The target is a DUF3024 domain-containing protein from Quatrionicoccus australiensis.

Target sequence: MTLPVLIRHLAQTKIEAYCNQRLPAHLPEQVRIDIEIDGDAVTLVESRPHFQHPERWSRLPVARFCFNPASNTWTLFRPHFGPHETWLPYPAKPERDLEKLISLLDTDQTGAFWG

Starting antibody Fv, numbered sequentially along each chain: VH: EVQLVQSGAEVKKPGASVKVSCKASGYNITEDEIYWVRQAPGQGLEWIGEIFILLDKINFNEKFKSRATLTVDTSTSTAYLELSSLRSEDTAVYYCARDQKPHYWGQGTLVTVSS VL: DIQMTQSPSSLSASVGDRVTITCKASQNVGNKLAWFQQKPGKAPKGLIYSADWLQSGVPSRFSGSGSGTDFTLTISSLQPEDFATYYCQQDGSSTYTFGQGTKVEIK

Predicted starting complex, target first:
Amino acid sequence: MTLPVLIRHLAQTKIEAYCNQRLPAHLPEQVRIDIEIDGDAVTLVESRPHFQHPERWSRLPVARFCFNPASNTWTLFRPHFGPHETWLPYPAKPERDLEKLISLLDTDQTGAFWG
Amino acid sequence: EVQLVQSGAEVKKPGASVKVSCKASGYNITEDEIYWVRQAPGQGLEWIGEIFILLDKINFNEKFKSRATLTVDTSTSTAYLELSSLRSEDTAVYYCARDQKPHYWGQGTLVTVSS
Amino acid sequence: DIQMTQSPSSLSASVGDRVTITCKASQNVGNKLAWFQQKPGKAPKGLIYSADWLQSGVPSRFSGSGSGTDFTLTISSLQPEDFATYYCQQDGSSTYTFGQGTKVEIK
């Protein structure tokens, strides 16, 4: 299933705005947040220069937003690290307003996203 | 703040069982994996197993599989390790830990097995 | 099971020294490797996950590198609070295993 074109553009705009605000104004090393769109999902990945090979980037998945067109809602997912890297639902109800889930991501009460 | 608080020290005789508790606060224990590790005096860390209620997942180190039981009481947000048929070599500090970023560890529970 | 072998088993170093600890897995674990610090009488503390990702709140003098079977923890300038035992742990299979530990002692 792919995102409807209008939904994709709105989500990309809102999530890009958040990622730009999240970047610290003062960093000794470059850190970036990449936004990847695949199917009905928007995935955030944090990237930092590789310590041994600074011309390369180390990547860590941060969060995933999945859109359900039947309900017109978004679901927030957290990464789960183990032998098989997977995505698990964050304990929050699906939301029509993506900004509510972005707020949960930013608050990050348990450290699941940014910790 | 996320915390894992474990039950107090135990003294057991060979052949007995012990049940160590690990109470999560600052989040609901069903939201993440809890794994158990032990450390015999002067020795390194030894992984015992893990439990993740949300996914109905339990995995064990083969060494402990026949003697260890992992459970979670969701109403109290408490994980339990029960180890049966205790022997003197089971004398160790037993830790619970949250198996996601960031990792959180309990303070440890000393179990002493002596006749 | 995947065997994890740390080198060295112990080392002596002075404040300000660069310290390097290696960890070798018996099978390819990709980037599924974590590093922990443990001080006597204390629970382990997470330092690095996914081979090179520094856990929040850990000083930037700690760094991790490697993939597959060969991994390295580096402390760029050793501080008094860094004298501890360090463990690697693989989580690239359904069972987790720790290295035997590396004790870093004051010289």

All structures and binding outcomes here are predictions from modeled interfaces, and none is measured.

## Trial 1: Position 31 of each chain

Heavy-chain E31Y and light-chain N31K together are predicted to bind more tightly than the starting design, and both are kept. The starting design has no reliable pose for comparing contacts. In the variant, Tyr31 in CDR-H1 rests against target Pro91 and hydrogen-bonds through its backbone to target Arg78, while Lys31 in CDR-L1 makes no lasting contact. An aromatic ring suits the nonpolar face of a proline, but the gain belongs to the pair.

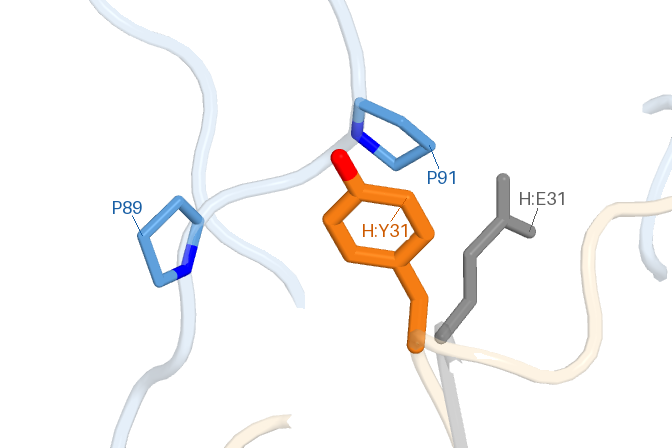
Heavy-chain E31Y near target Pro89 and Pro91, with the old side chain gray, the new one orange and the target's residues blue. Only one of the repeated predictions is pictured each time, with dashes for its possible hydrogen bonds; the description keeps to bonds found in a majority of the models.

## Trial 2: CDR-L2 and CDR-L3

Light-chain W53M with S93I is predicted to destabilize the complex severely and is discarded. Trp53 lies across target strand residues Glu46 to Arg48 and Ser58 to Leu60, whereas Ser93 only grazes target Pro83. The variant has no dependable pose, plausibly because a flexible methionine cannot replace the broad, flat indole.

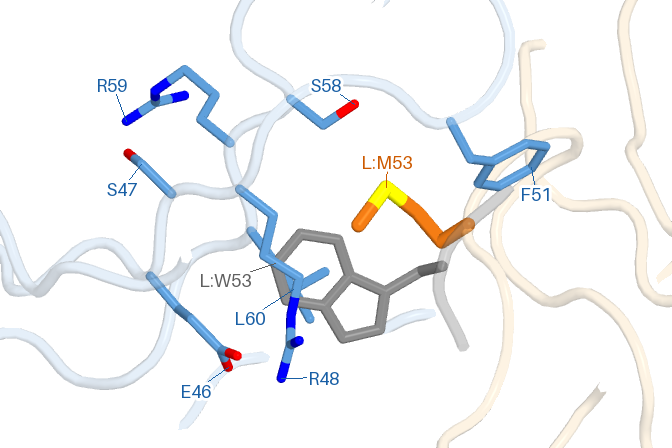
Light-chain W53M beside target Glu46 to Arg48, Phe51 and Ser58 to Leu60.

## Trial 3: Within CDR-H1

Heavy-chain G26I and Y31A leave predicted binding about unchanged, and neither is adopted. Ile26 loses the backbone hydrogen bond from Gly26 to target Gln109. Ala31 retains both the backbone bond to target Arg78 and the packing on target Pro91, suggesting that the tyrosine ring is dispensable. The salt bridge to that arginine passes from heavy-chain Asp32 to Glu33.

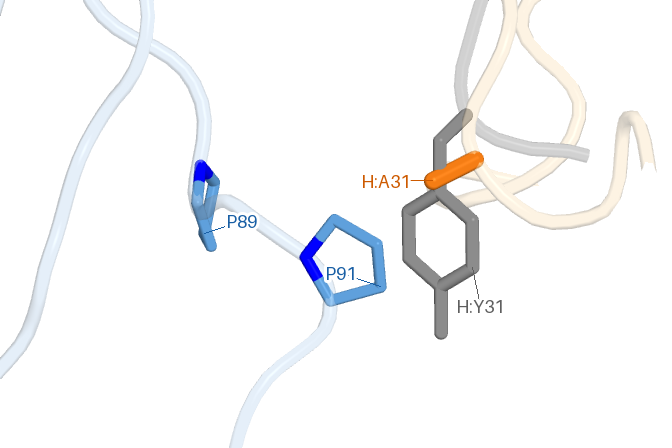
Heavy-chain Y31A near target Pro89 and Pro91.

## Trial 4: CDR-H3 and CDR-L2

Combining heavy-chain Q100S with light-chain D52S gives a variant predicted to bind far more weakly, and it is set aside. Gln100 sits against target His80 and Phe81, while Asp52 only skims target His50 and Ser58. No reliable pose remains. Serine may be too short to fill the glutamine's place, though either substitution could be responsible.

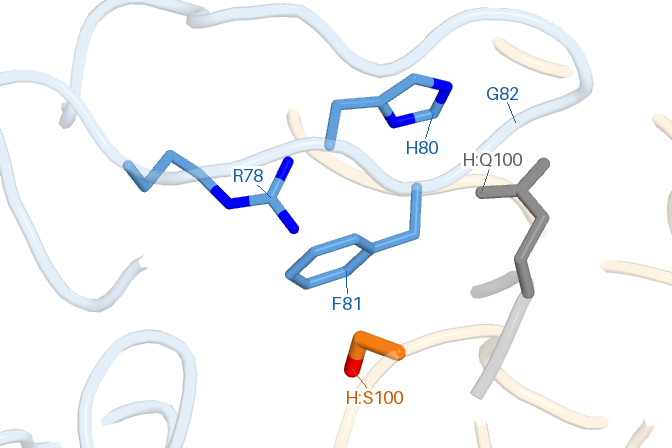
Heavy-chain Q100S, overlaid on the earlier pose, with target Arg78, His80, Phe81 and Gly82.

## Trial 5: CDR-H2 and CDR-H3

A large predicted destabilization follows heavy-chain L55Q with D99E, so neither is kept. Leu55 merely brushes target Leu88, and Asp99 has no persistent target contact. These sparse contacts do not explain why the variant cannot be placed with confidence.

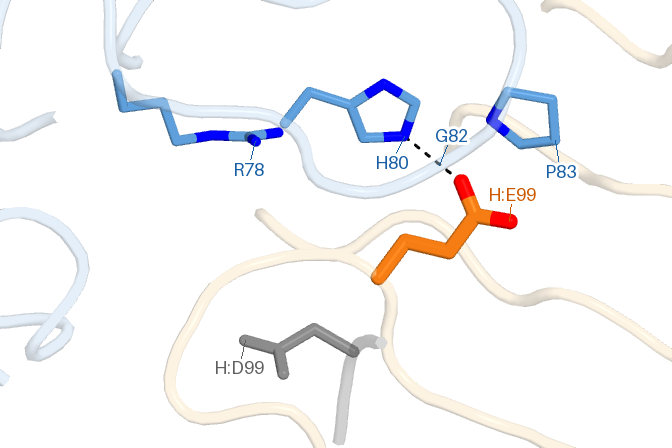
Heavy-chain D99E near target Arg78, His80, Gly82 and Pro83.

## Trial 6: Along CDR-H3

Heavy-chain K101N and Y104A are predicted to bind much more weakly than the best design so far, and both are dropped. Lys101 packs against target Phe81, and Tyr104 lightly meets target Thr110. The variant has no trustworthy pose. Lysine's long hydrocarbon stem can cover an aromatic ring in a way asparagine cannot, which may account for part of the loss.

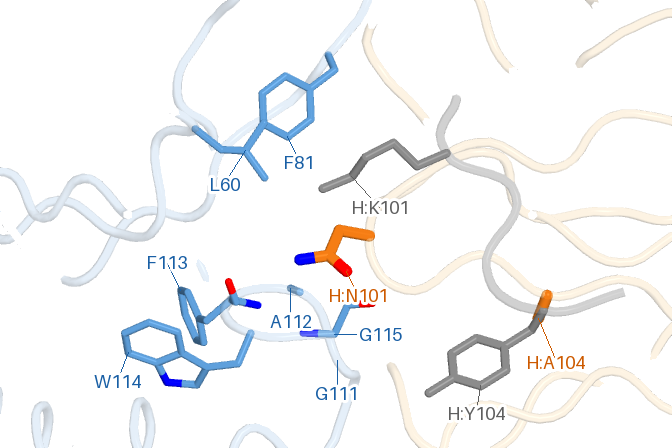
Heavy-chain K101N and Y104A, overlaid on the earlier pose, with target Leu60, Phe81 and Gly111 to Gly115.

## Trial 7: Two light-chain serines

Light-chain S56T with S93D is predicted to stabilize the complex, and the pair is carried forward. Thr56 in CDR-L2 grazes target Trp114 and Gly115 as serine did, and Asp93 in CDR-L3 remains marginal at target Pro83. Nearby, light-chain Asp91 gains packing against target Gly82. The benefit may therefore be indirect, arising from how CDR-L3 sits.

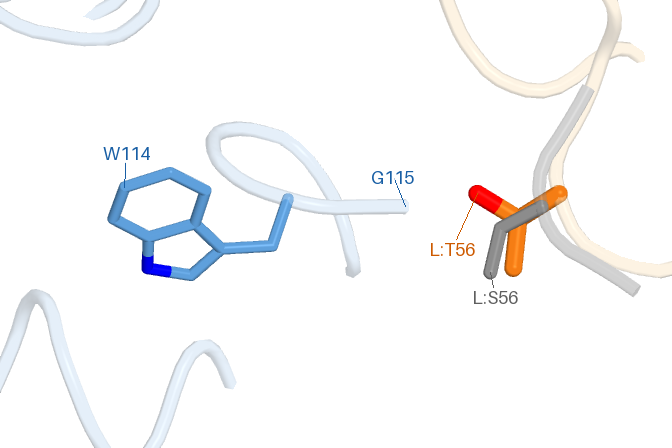
Light-chain S56T beside target Trp114 and Gly115.

## Trial 8: Heavy-chain positions 99 and 102

With heavy-chain D99Y and P102K, the design is predicted to bind more tightly and becomes the best design so far. Tyr99, like aspartate, makes no steady target contact, and Lys102 lies against target Gly111 and Gly115 as proline did.

The differences appear in their neighbors. Heavy-chain Lys101 gains a hydrogen bond to the backbone of target Pro61, and heavy-chain Arg98 settles against target Thr110, although it also approaches the like charge of target Arg78. Light-chain contacts with target Arg48, Phe51 and Gln52 are lost. Removing proline's backbone constraint may let CDR-H3 fit better, but its effect cannot be separated from that of D99Y.

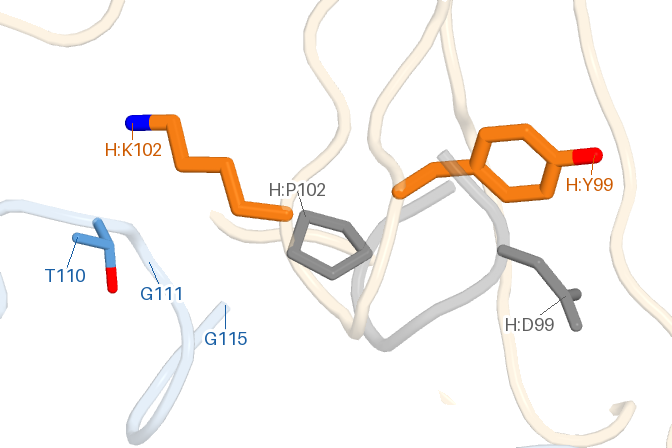
Heavy-chain P102K and D99Y with target Thr110, Gly111 and Gly115.

## Trial 9: Two acidic residues

Heavy-chain E33H and light-chain D91A are predicted to destabilize the complex and are not retained. Glu33 in CDR-H1 hydrogen-bonds to target His80, whereas His33 only brushes it and target Leu88. Ala91 loosens the packing that aspartate makes on target Gly82, and heavy-chain Phe52 also loses its hold on target His80. New packing elsewhere apparently fails to compensate for the poorer fit to this loop.

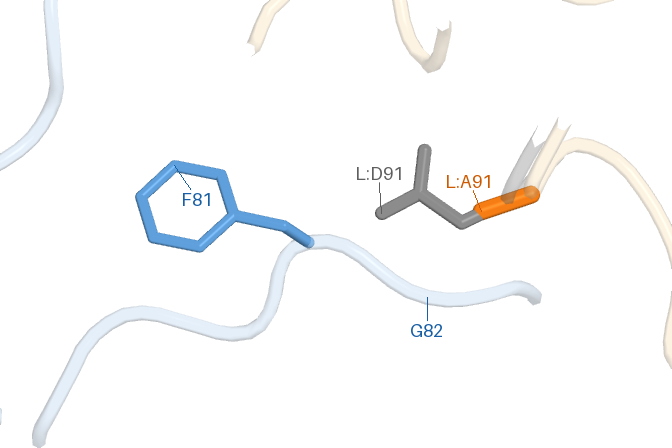
Light-chain D91A near target Phe81 and Gly82, with the earlier binder overlaid on the new pose.

## Trial 10: A lysine and an aspartate

The pairing of heavy-chain K102N and light-chain D52S is predicted to bind more weakly and is left behind. Asn102 keeps contact with target Gly115 but not Gly111. Asp52, which by this stage forms a salt bridge and a backbone hydrogen bond with target Arg48, gives way to an uncharged serine with no lasting contact. Heavy-chain Gln100 also loses its packing on target His80 and its bond to the target Phe81 backbone, so the cost seems spread across the site.

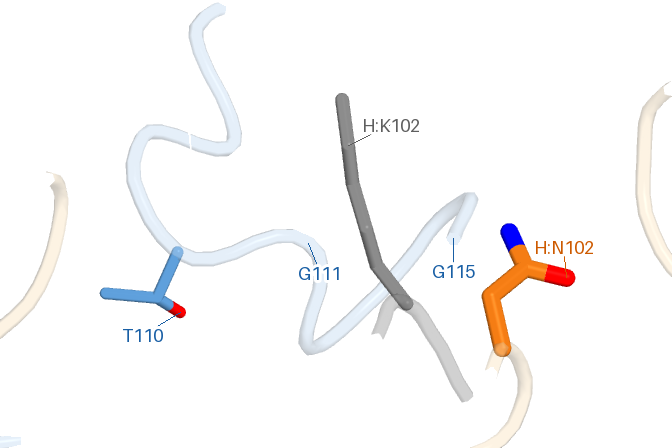
Heavy-chain K102N with target Thr110, Gly111 and Gly115.

## Trial 11: CDR-H1 and CDR-H2

Heavy-chain Y31R with L55M is predicted to destabilize the complex greatly, and both are rejected. No reliable pose survives the replacement of Tyr31, which contacts target Arg78 and Pro91, and Leu55, which grazes target Leu88. Since alanine is tolerated at position 31, repulsion from target Arg78 is a likelier cause than loss of the ring. The methionine may also contribute.

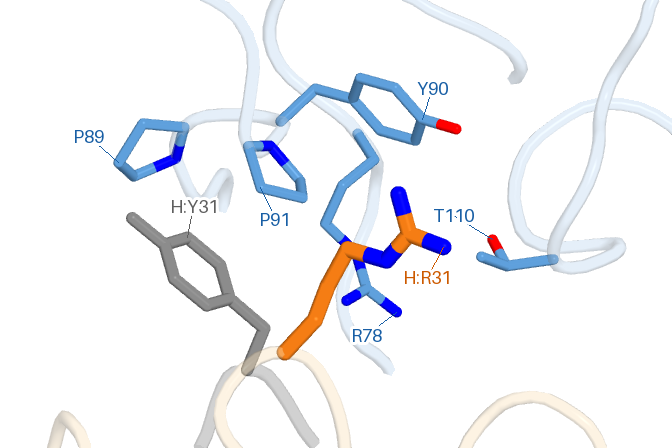
Heavy-chain Y31R, overlaid on the earlier pose, with target Arg78, Pro89 to Pro91 and Thr110.

## Trial 12: Two aromatic residues

Introducing heavy-chain F52D and Y104R yields a design predicted to bind more weakly, so the best design so far stands. Phe52 in CDR-H2 packs against target His80 and Leu88. Aspartate offers a hydrogen bond to the histidine but gives up that nonpolar cover, probably a poor exchange. Arg104 loses tyrosine's light contact with target Gln109 to Gly111, and the salt bridge between heavy-chain Asp32 and target Arg78 disappears.

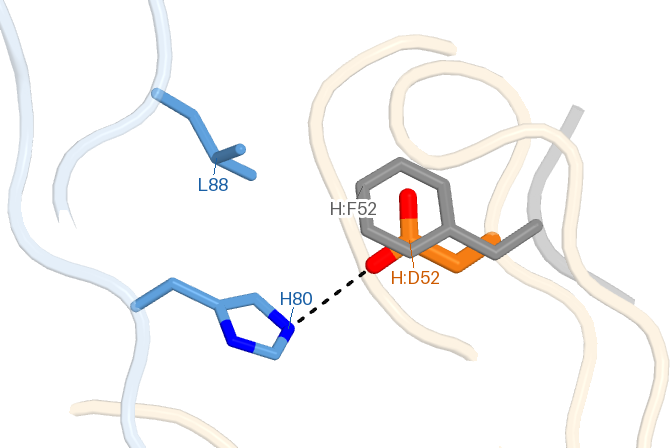
Heavy-chain F52D beside target His80 and Leu88.

## Trial 13: CDR-H1 and CDR-L2

Heavy-chain N28I and light-chain T56S are together predicted to stabilize the complex, and both are carried forward. Asn28 has no steady contact, but Ile28 packs on target Pro91, a natural partner for a branched hydrocarbon. Ser56 restores the starting residue, keeping threonine's hydrogen bond to the target Gly115 backbone while losing the one to target Trp114. Heavy-chain Arg98 also gains a hydrogen bond to target Thr110. The new packing is a plausible, though not isolated, source of the gain.

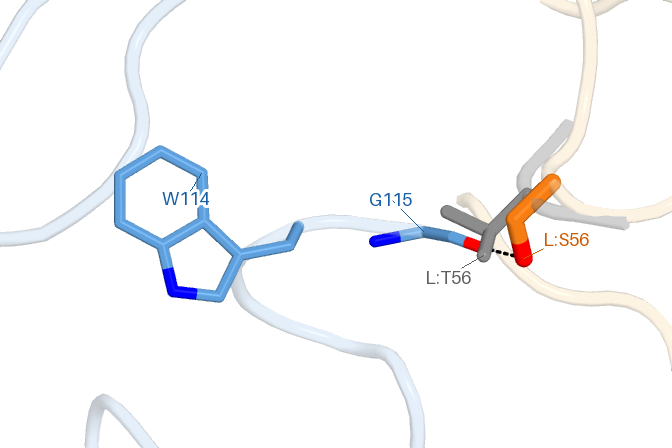
Light-chain T56S beside target Trp114 and Gly115.

## Trial 14: Within CDR-L3

Light-chain D91Q with G92A is predicted to bind more weakly and is not adopted. Gln91 only skims target Gly82 and Pro83, losing aspartate's close fit to the glycine, while Ala92 remains as peripheral to that proline as Gly92 was. Hydrogen bonds from heavy-chain Arg98 to target Thr110 and heavy-chain Gln100 to target His80 also vanish, suggesting that the disturbance reaches CDR-H3.

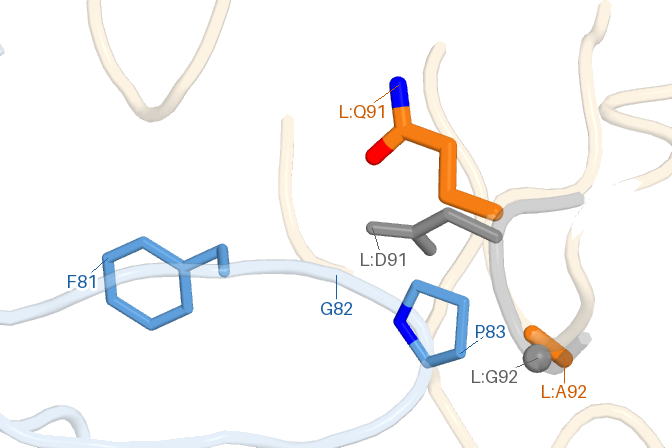
Light-chain D91Q and G92A near target Phe81, Gly82 and Pro83.

## Trial 15: CDR-H1 and CDR-L3

The complex is predicted to be destabilized by heavy-chain Y27R with light-chain S94A, and neither is kept. Position 27 trades a faint contact with target Thr110 for one with target Pro91, and position 94 still grazes target Pro83. Heavy-chain Ile28 loses its packing on target Pro91, while heavy-chain Arg98 and Lys102 lose hydrogen bonds to target Thr110 and Gly111. Tyr27 may thus help to position its neighbors.

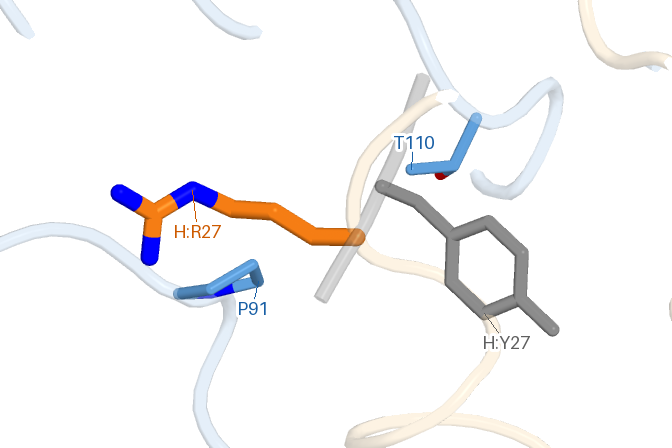
Heavy-chain Y27R with target Pro91 and Thr110.

## Trial 16: CDR-H2 and CDR-L3

Heavy-chain F52L with light-chain D91Q is predicted to bind far more weakly, and the pair is discarded. Leu52 hardly reaches target His80 and no longer packs on target Leu88, while Gln91 again loosens the contact with target Gly82. The pose shifts, and heavy-chain Ile28 leaves target Pro91. Hydrophobicity alone seems insufficient at heavy-chain position 52, where the ring's shape may matter.

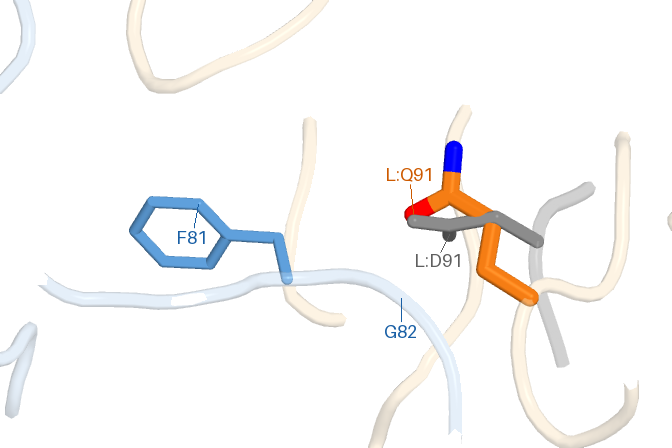
Light-chain D91Q near target Phe81 and Gly82.

## Trial 17: CDR-H3 and CDR-L3

Heavy-chain Q100S and light-chain D91L are predicted to destabilize the complex strongly and are dropped. Gln100 packs against target His80 and Phe81, hydrogen-bonding to the former and to the backbone of the latter. Serine retains only glancing contact with target Phe81 and Gly111, presumably for lack of reach. Leu91, like alanine and glutamine before it, fails to reproduce aspartate's fit against target Gly82.

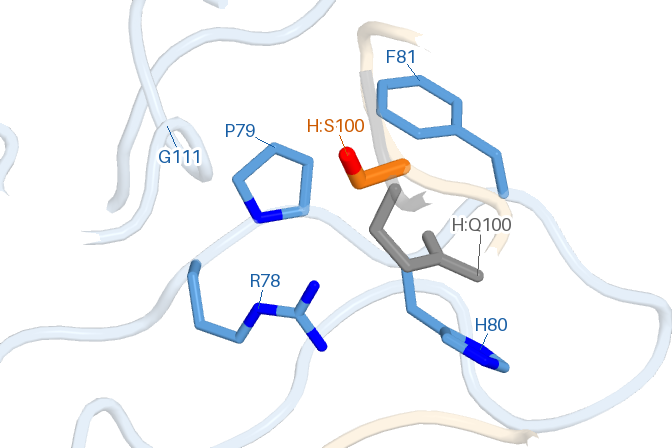
Heavy-chain Q100S with target Arg78 to Phe81 and Gly111.

## What the predictions favor

The best design overall comes from trial 13 and is predicted to bind far more tightly than the start, with a moderately confident interface. It carries heavy-chain N28I, E31Y, D99Y and P102K, and light-chain N31K and S93D.

Final design: VH: EVQLVQSGAEVKKPGASVKVSCKASGYIITYDEIYWVRQAPGQGLEWIGEIFILLDKINFNEKFKSRATLTVDTSTSTAYLELSSLRSEDTAVYYCARYQKKHYWGQGTLVTVSS VL: DIQMTQSPSSLSASVGDRVTITCKASQNVGKKLAWFQQKPGKAPKGLIYSADWLQSGVPSRFSGSGSGTDFTLTISSLQPEDFATYYCQQDGDSTYTFGQGTKVEIK

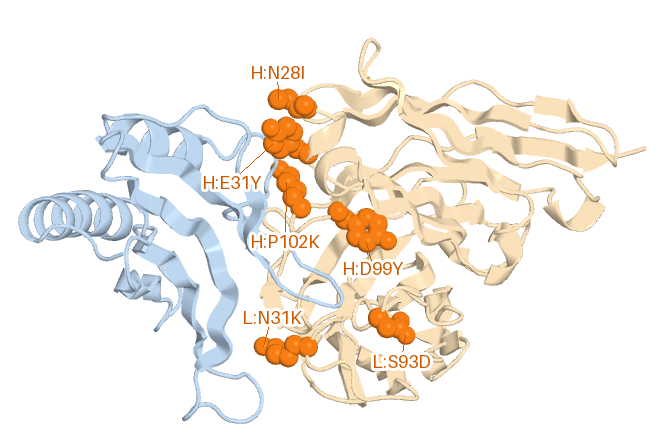
The final complex, with the target pale blue, the binder pale orange and side chains that differ from the start shown as orange spheres.

Because every trial pairs substitutions, preferences at single positions are inferences. Around target His80 to Pro83, the predictions favor a long polar glutamine at heavy-chain 100, a hydrogen-bond acceptor at heavy-chain 33, an aromatic ring at heavy-chain 52 and a compact aspartate at light-chain 91. The target strands around Arg48 and Leu60 suit a broad tryptophan at light-chain 53, with an aspartate beside it at 52.

Target Pro91 suits nonpolar packing from heavy-chain 28 and 31, although the latter need not be large, and target Arg78 pairs with acidic heavy-chain Asp32. Along target Thr110 to Gly115, the favored residues are heavy-chain Arg98, Lys101 and Lys102, whose long side chains provide packing alongside their hydrogen bonds.

The predictions argue against shortening heavy-chain 100 to 102, removing the rings at heavy-chain 52 or light-chain 53, replacing light-chain Asp91, and placing arginine at heavy-chain 27, 31 or 104.